The target was an Xcc1710-like domain-containing protein from an unclassified Ferrovum.

Target sequence: MKLINHLPDANFNITGHGKDFVMVNKERLEKSLVISPTRLERAWVNTLNELNEEHIAQLVAWQPAVLLLGTGHTLTFPKTAILRPLIEAQIGFEVMDTQAACRTYNVLVSEDRFVVAALIV

Starting nanobody, numbered sequentially along its chain: QVQLQESGGGSVQAGGSLKLSCAASGRTISDYPVGWFRQAPGQDREFVATIGRFGTTLYADSVKGRFTISRDNAKNTGYLQMNSLKPEDTAVYYCAASKYFHVKYVDDADYWGQGTQVTVSS

Computed backbone of the complex, before any changes:
């Protein structure tokens, strides 16, 4: 029987955000990204117009308890068809502009939810 | 433009229950996250609960386990079920709607109802 070992404590926190950037821990990111408490992908869809069903299906593999889609500077709803992988996987999601998504990510993480935020920057 | 009207307030003894309703008109409530706030005399308006467009919920620590927020988009109405009420819950309760899910702060709300009084006596 093994003793309790080091618990993973690596977290990705949103520590700041603005019109055209997101701060993750000590890093300023000026391009679109996907973030969860345990994972950061710095290469994501550049613009909302490029977002398609395959990009959304990739997010299902992150196993979010809730997904936040940050649509950039302003709130823009994507076509419902591209969200189908989330609906079929019964993954809860919300859509908002990216700065609202950053604030919401922090709130939901503080509630111990496994949040995945896909943020267009 | 959405117009919001709360109902269901009243007086109740501690330990009792009330269900508040927030009826929307002008536009469908399904377009908006819905929140509930409350204001006791002499206090700032404080967050109680919010529900997103797709059902994600958040609660203030002081009401978790006792209050349940819900929405019925077909009836264009949001609800706040309040159980195990305490005198500290005495306040005017306001329904709010926002274009953004993050209806946790007063400044995030775009539309407000007129308020309904809840009084909990010991």
């Amino acid at each position: 029987m093994k003793l309790i070992n080091h618990l993973p404590d690596a977290n990705f926190n949103i520590t700041g955000h603005g019109k055209d950037f997101v701060m993750v821990n000590k890093e300023r990111l000026e391009k679109s990204l996907v973030i969860s408490p345990t994972r950061l992908e710095r290469a994501w869809v550049n613009t909302l117009n490029e977002l398609n069903e395959e990009h959304i299906a990739q997010l299902v593999a992150w196993q979010p308890a809730v997904l936040l889609l940050g649509t950039g500077h302003t709130l823009t709803f994507p076509k419902t068809a591209i969200l189908r992988p989330l609906i079929e996987a019964q993954i809860g999601f919300e859509v908002m502009d990216t700065q609202a998504a950053c604030r919401t990510y922090n709130v939901l993480v503080s509630e111990d939810r496994f949040v995945v935020a896909a943020l267009i920057v | 433009q959405v117009q919001l009207q709360e109902s269901g307030g009243g007086s109740v003894q501690a330990g009792g229950s009330l269900k508040l309703s927030c009826a929307a008109s002008g536009r469908t409530i399904s377009d908006y996250p819905v929140g509930w706030f409350r204001q006791a005399p002499g206090q700032d308006r404080e967050f109680v609960a919010t529900i997103g467009r797709f059902g994600t919920t958040l609660y203030a620590d002081s009401v978790k386990g006792r209050f349940t927020i819900s929405r019925d988009n077909a009836k264009n109405t949001g609800y706040l079920q309040m159980n195990s009420l305490k005198p500290e819950d005495t306040a005017v309760y306001y329904c709010a709607a926002s274009k953004y899910f993050h209806v946790k702060y007063v400044d995030d709300a775009d539309y407000w109802g007129q308020g309904t009084q809840v009084t909990v006596s010991s």

All structures and binding outcomes were computed predictions rather than measurements.

In the first trial, with T57R+H102R installed, the binder was predicted to be far inferior to the starting design, the initial reference. In CDR2, the binder's T57 had made a backbone hydrogen bond to target R113, while H102 in CDR3 grazed the target helix at A100, R103 and T104. The variant had no reliable pose. Both new arginines would lie near target arginines, so repulsion was plausible.

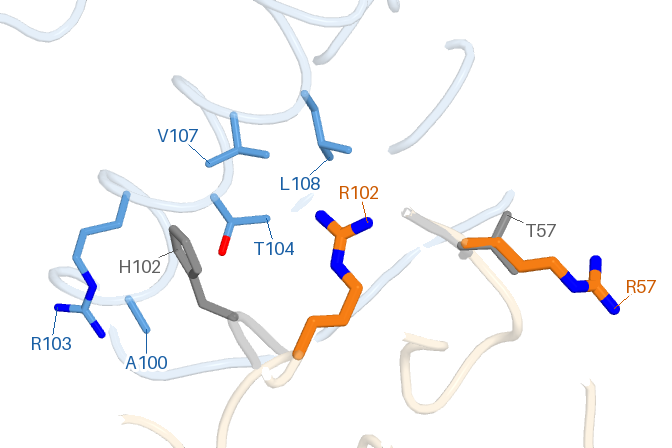
H102R and T57R on the reference pose near target R103, T104 and L108, with old side chains gray, new ones orange and target residues blue. Each close-up shows one of several predicted models, with close polar atoms joined by dashes; the text follows the consensus of the predictions, so the two can differ.

T56H+H102D amounted to a large downgrade in predicted binding. The binder's T56, in CDR2, had packed against target V66 and E94 and hydrogen-bonded to E94. No dependable complex emerged, leaving it unclear whether the bulkier histidine or the new negative charge was responsible.

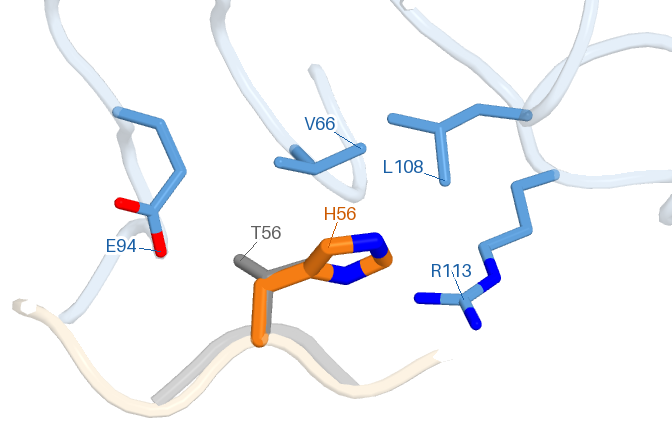
T56H on the reference pose, with target V66, E94 and R113.

The T56V mutant was expected to bind more avidly than the reference and replaced it. Valine, which has a methyl in place of threonine's hydroxyl, gave up one hydrogen bond to target E94 but kept the backbone bond. Its packing extended from target V66 and E94 to G92 and F93, and the binder's G55 gained a backbone bond to E94. A small nonpolar side chain apparently seated CDR2 better against this strand.

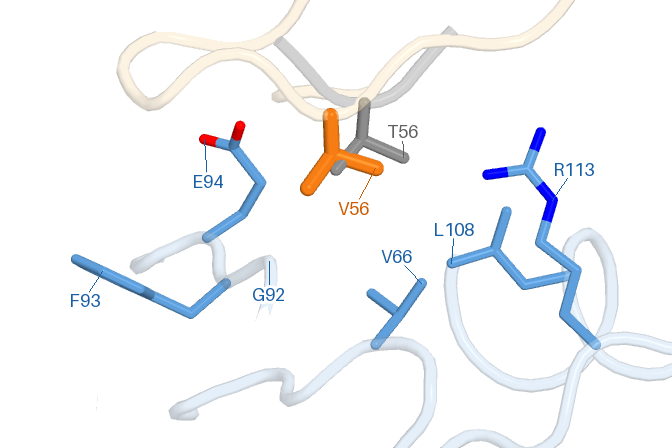
T56V with target V66, G92, F93 and E94.

For F54L+L58I, both in CDR2, the predicted result was a loss of binding relative to the reference. L54 kept contact with target F93 and E94, including the backbone bond, but lost phenylalanine's reach to F77 and V95. On the target helix, I58 retained V107 and exchanged E111 for L108. Reduced packing at 54 could explain the loss, although the changes were not separated.

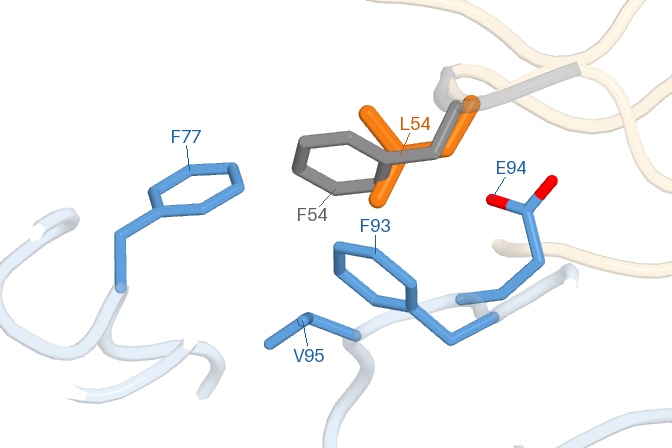
F54L with target F77, F93, E94 and V95.

F54N was predicted to disfavor complex formation strongly. The binder's phenylalanine had covered target F77, F93, E94 and V95, and with asparagine no pose could be assigned confidently. A short polar amide was probably a poor match for this largely hydrophobic patch.

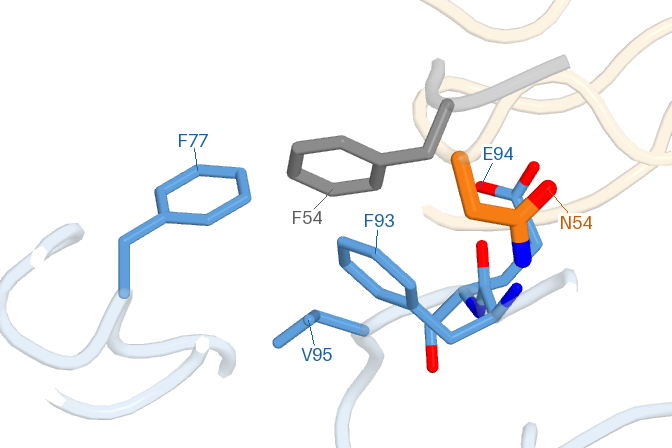
F54N on the reference pose, with target F77, F93, E94 and V95.

With T28S+H102L, predicted binding improved, and this variant became the reference. Binder position 28, in CDR1, had no stable target contact before or after. H102 had by now been packing against and hydrogen-bonding to target R103 and T104, whereas L102 only packed against T104. Nearby, the binder's F101 moved from target E94, M96 and T104 to A100 and R103, and its K104 gained a salt bridge to target E111. This CDR3 rearrangement may have outweighed the lost hydrogen bonds, though neither change was tested alone.

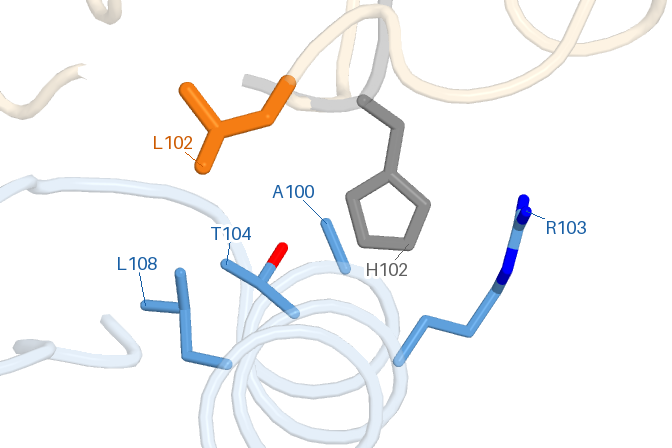
H102L with target A100, R103, T104 and L108.

With G52A+L58K installed, the binder was modelled as far inferior to the reference. The binder's G52, in CDR2, had only brushed target E94, and L58 had packed against target E111. Although lysine might have paired with that glutamate, no credible pose was found. Crowding at 52 or the loss of leucine's packing could have contributed.

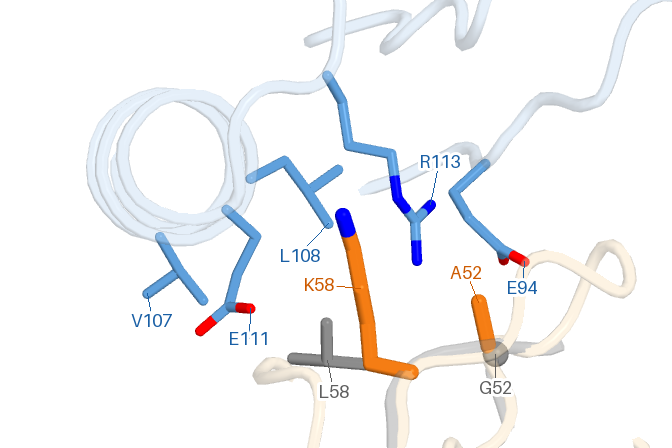
L58K and G52A on the reference pose, with target E94, V107 and E111.

F54M+Y100R was a large upgrade to predicted binding and was carried forward as the reference. The flexible, nonpolar M54 preserved packing on target F77, F93 and E94 and the backbone bond to E94, losing only V95. In CDR3, Y100 had made just marginal contact with target M96, D97 and A100, whereas R100 formed a salt bridge to D97 and packed on A100. The binder's framework K64 lost its salt bridge to target E111. The new charge pair was a plausible source of the gain, but methionine's share was unresolved.

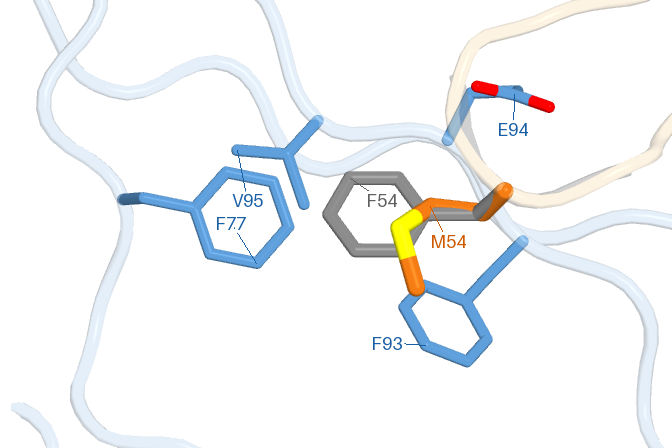
F54M with target F77, F93, E94 and V95.

The R100W mutant was expected to bind far less avidly than the reference. The salt bridge to target D97 disappeared, and tryptophan merely skimmed target M96 and A100. This single change suggested that aromatic bulk could not substitute for positive charge at this site.

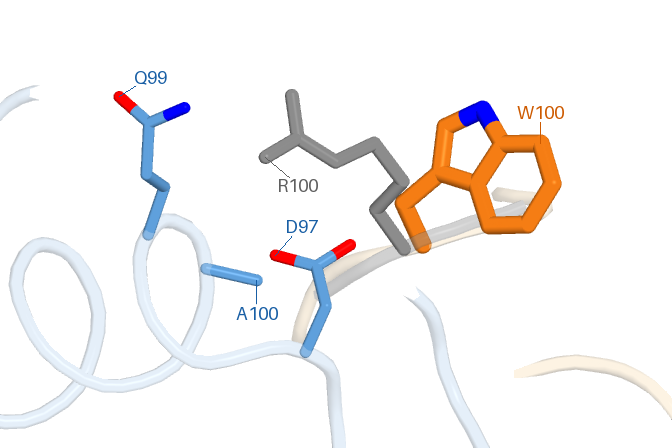
R100W with target D97, Q99 and A100.

For G52H+L102T, the computed result was a large loss of binding. Histidine put a ring where the binder's glycine lay beside target E94, and threonine shortened and made polar the side chain that had packed on target T104. Either could have disturbed the fit, but the pose was too uncertain to tell.

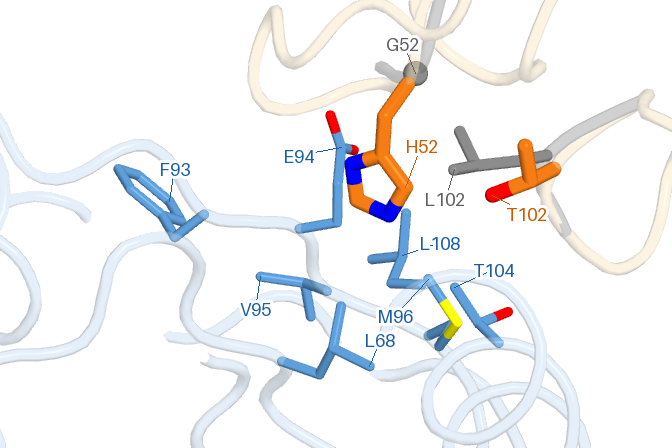
L102T and G52H on the reference pose, with target E94, M96, T104 and L108.

M54I+V56N was predicted to disfavor the complex strongly, and gave no trustworthy pose. Together, the binder's M54 and V56 had covered target V66, F77 and G92 through E94. Isoleucine's branching near the backbone may have fitted poorly, or asparagine's polarity may have undone what valine provided.

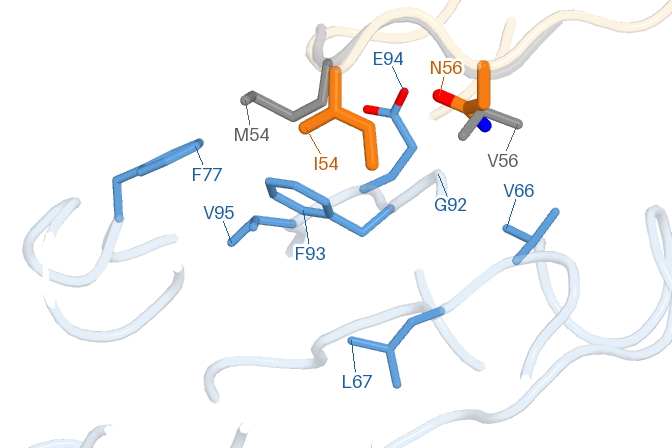
V56N and M54I on the reference pose, with target V66, F77, F93 and E94.

With T57P+L102R, predicted binding weakened sharply, and the binder found no well-defined placement. Proline restricts the backbone and lacks an amide hydrogen, which could have disrupted the binder's bond from position 57 to target R113. Arginine replaced leucine's nonpolar contact on target T104 with a long, charged side chain. Their effects could not be separated.

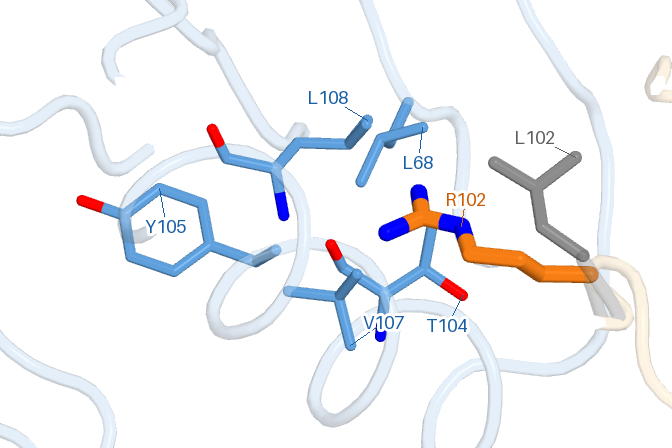
L102R on the reference pose, with target L68, T104, V107 and L108.

With R100F installed, the binder was again predicted to be far inferior to the reference. Phenylalanine lost the salt bridge and only glanced off target M96, D97 and A100, much as tyrosine had. Three aromatics had now engaged this site only loosely, reinforcing the inference that arginine's pairing with D97 mattered.

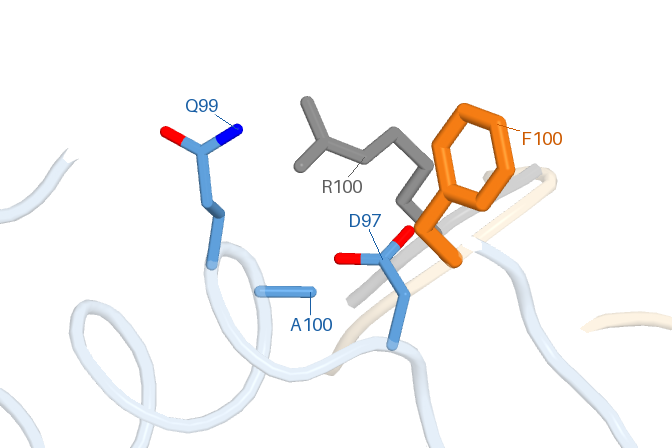
R100F with target D97, Q99 and A100.

G52V represented a large downgrade in modelled binding and left the pose unresolved. Glycine's slight contact with target E94 did not itself explain so large an effect. The binder may have needed the empty space or backbone freedom of glycine, consistent with the earlier variants carrying alanine or histidine there.

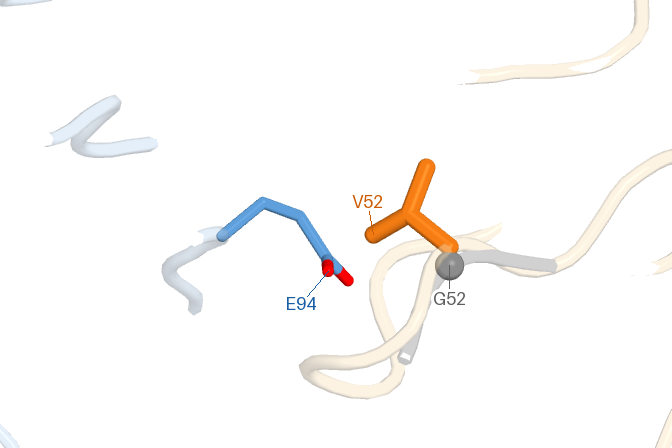
G52V on the reference pose, with target E94.

The V56N+D108E mutant was expected to bind much less avidly than the reference. The binder's V56 had packed on target V66 and G92 through E94, and its D108, in CDR3, had formed a salt bridge to target R103. No convincing pose remained. Since glutamate preserved the charge, asparagine was the likelier cause, although the longer acid could also have misaligned the bridge.

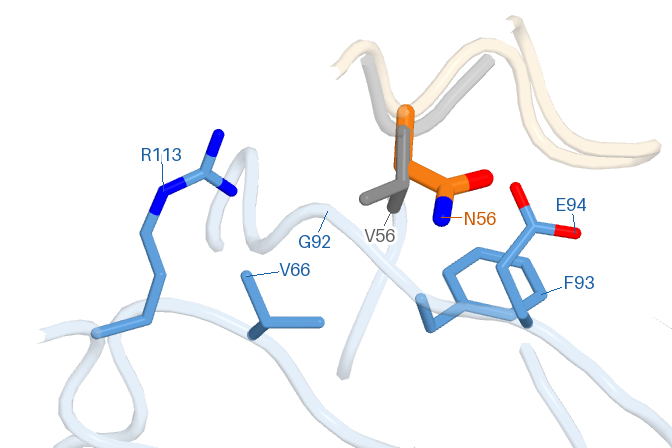
V56N on the reference pose, with target V66, G92, F93 and E94.

The best design carried T28S+F54M+T56V+Y100R+H102L. It had a confidently modelled interface and was predicted to bind far better than the start.

Final sequence: QVQLQESGGGSVQAGGSLKLSCAASGRSISDYPVGWFRQAPGQDREFVATIGRMGVTLYADSVKGRFTISRDNAKNTGYLQMNSLKPEDTAVYYCAASKRFLVKYVDDADYWGQGTQVTVSS

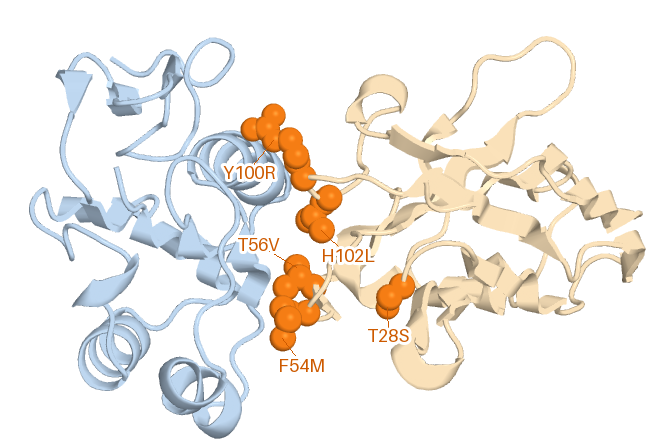
The final complex, with the target pale blue, the binder pale orange and side chains differing from the start as orange spheres.

Overall, the predictions favored a binder whose CDR2 backbone, at positions 53 to 56, hydrogen-bonded to target E94, with T57 bonding to target R113. Beside that strand, they favored a sizable nonpolar residue at binder position 54, methionine or phenylalanine, reaching target F77 and F93, and valine at 56 against target V66. In CDR3, they favored arginine at 100, paired with target D97. Along the target helix, the best model used nonpolar binder residues L58, F101 and L102, plus salt bridges from binder K104 to target E111 and binder D108 to target R103.

The predictions argued most directly against valine in place of the binder's G52, asparagine at 54 and aromatics at 100. On the weaker evidence of paired changes, they also disfavored other side chains at 52, asparagine or histidine at 56, arginine or proline at 57, lysine or isoleucine at 58, and charged residues or threonine at 102.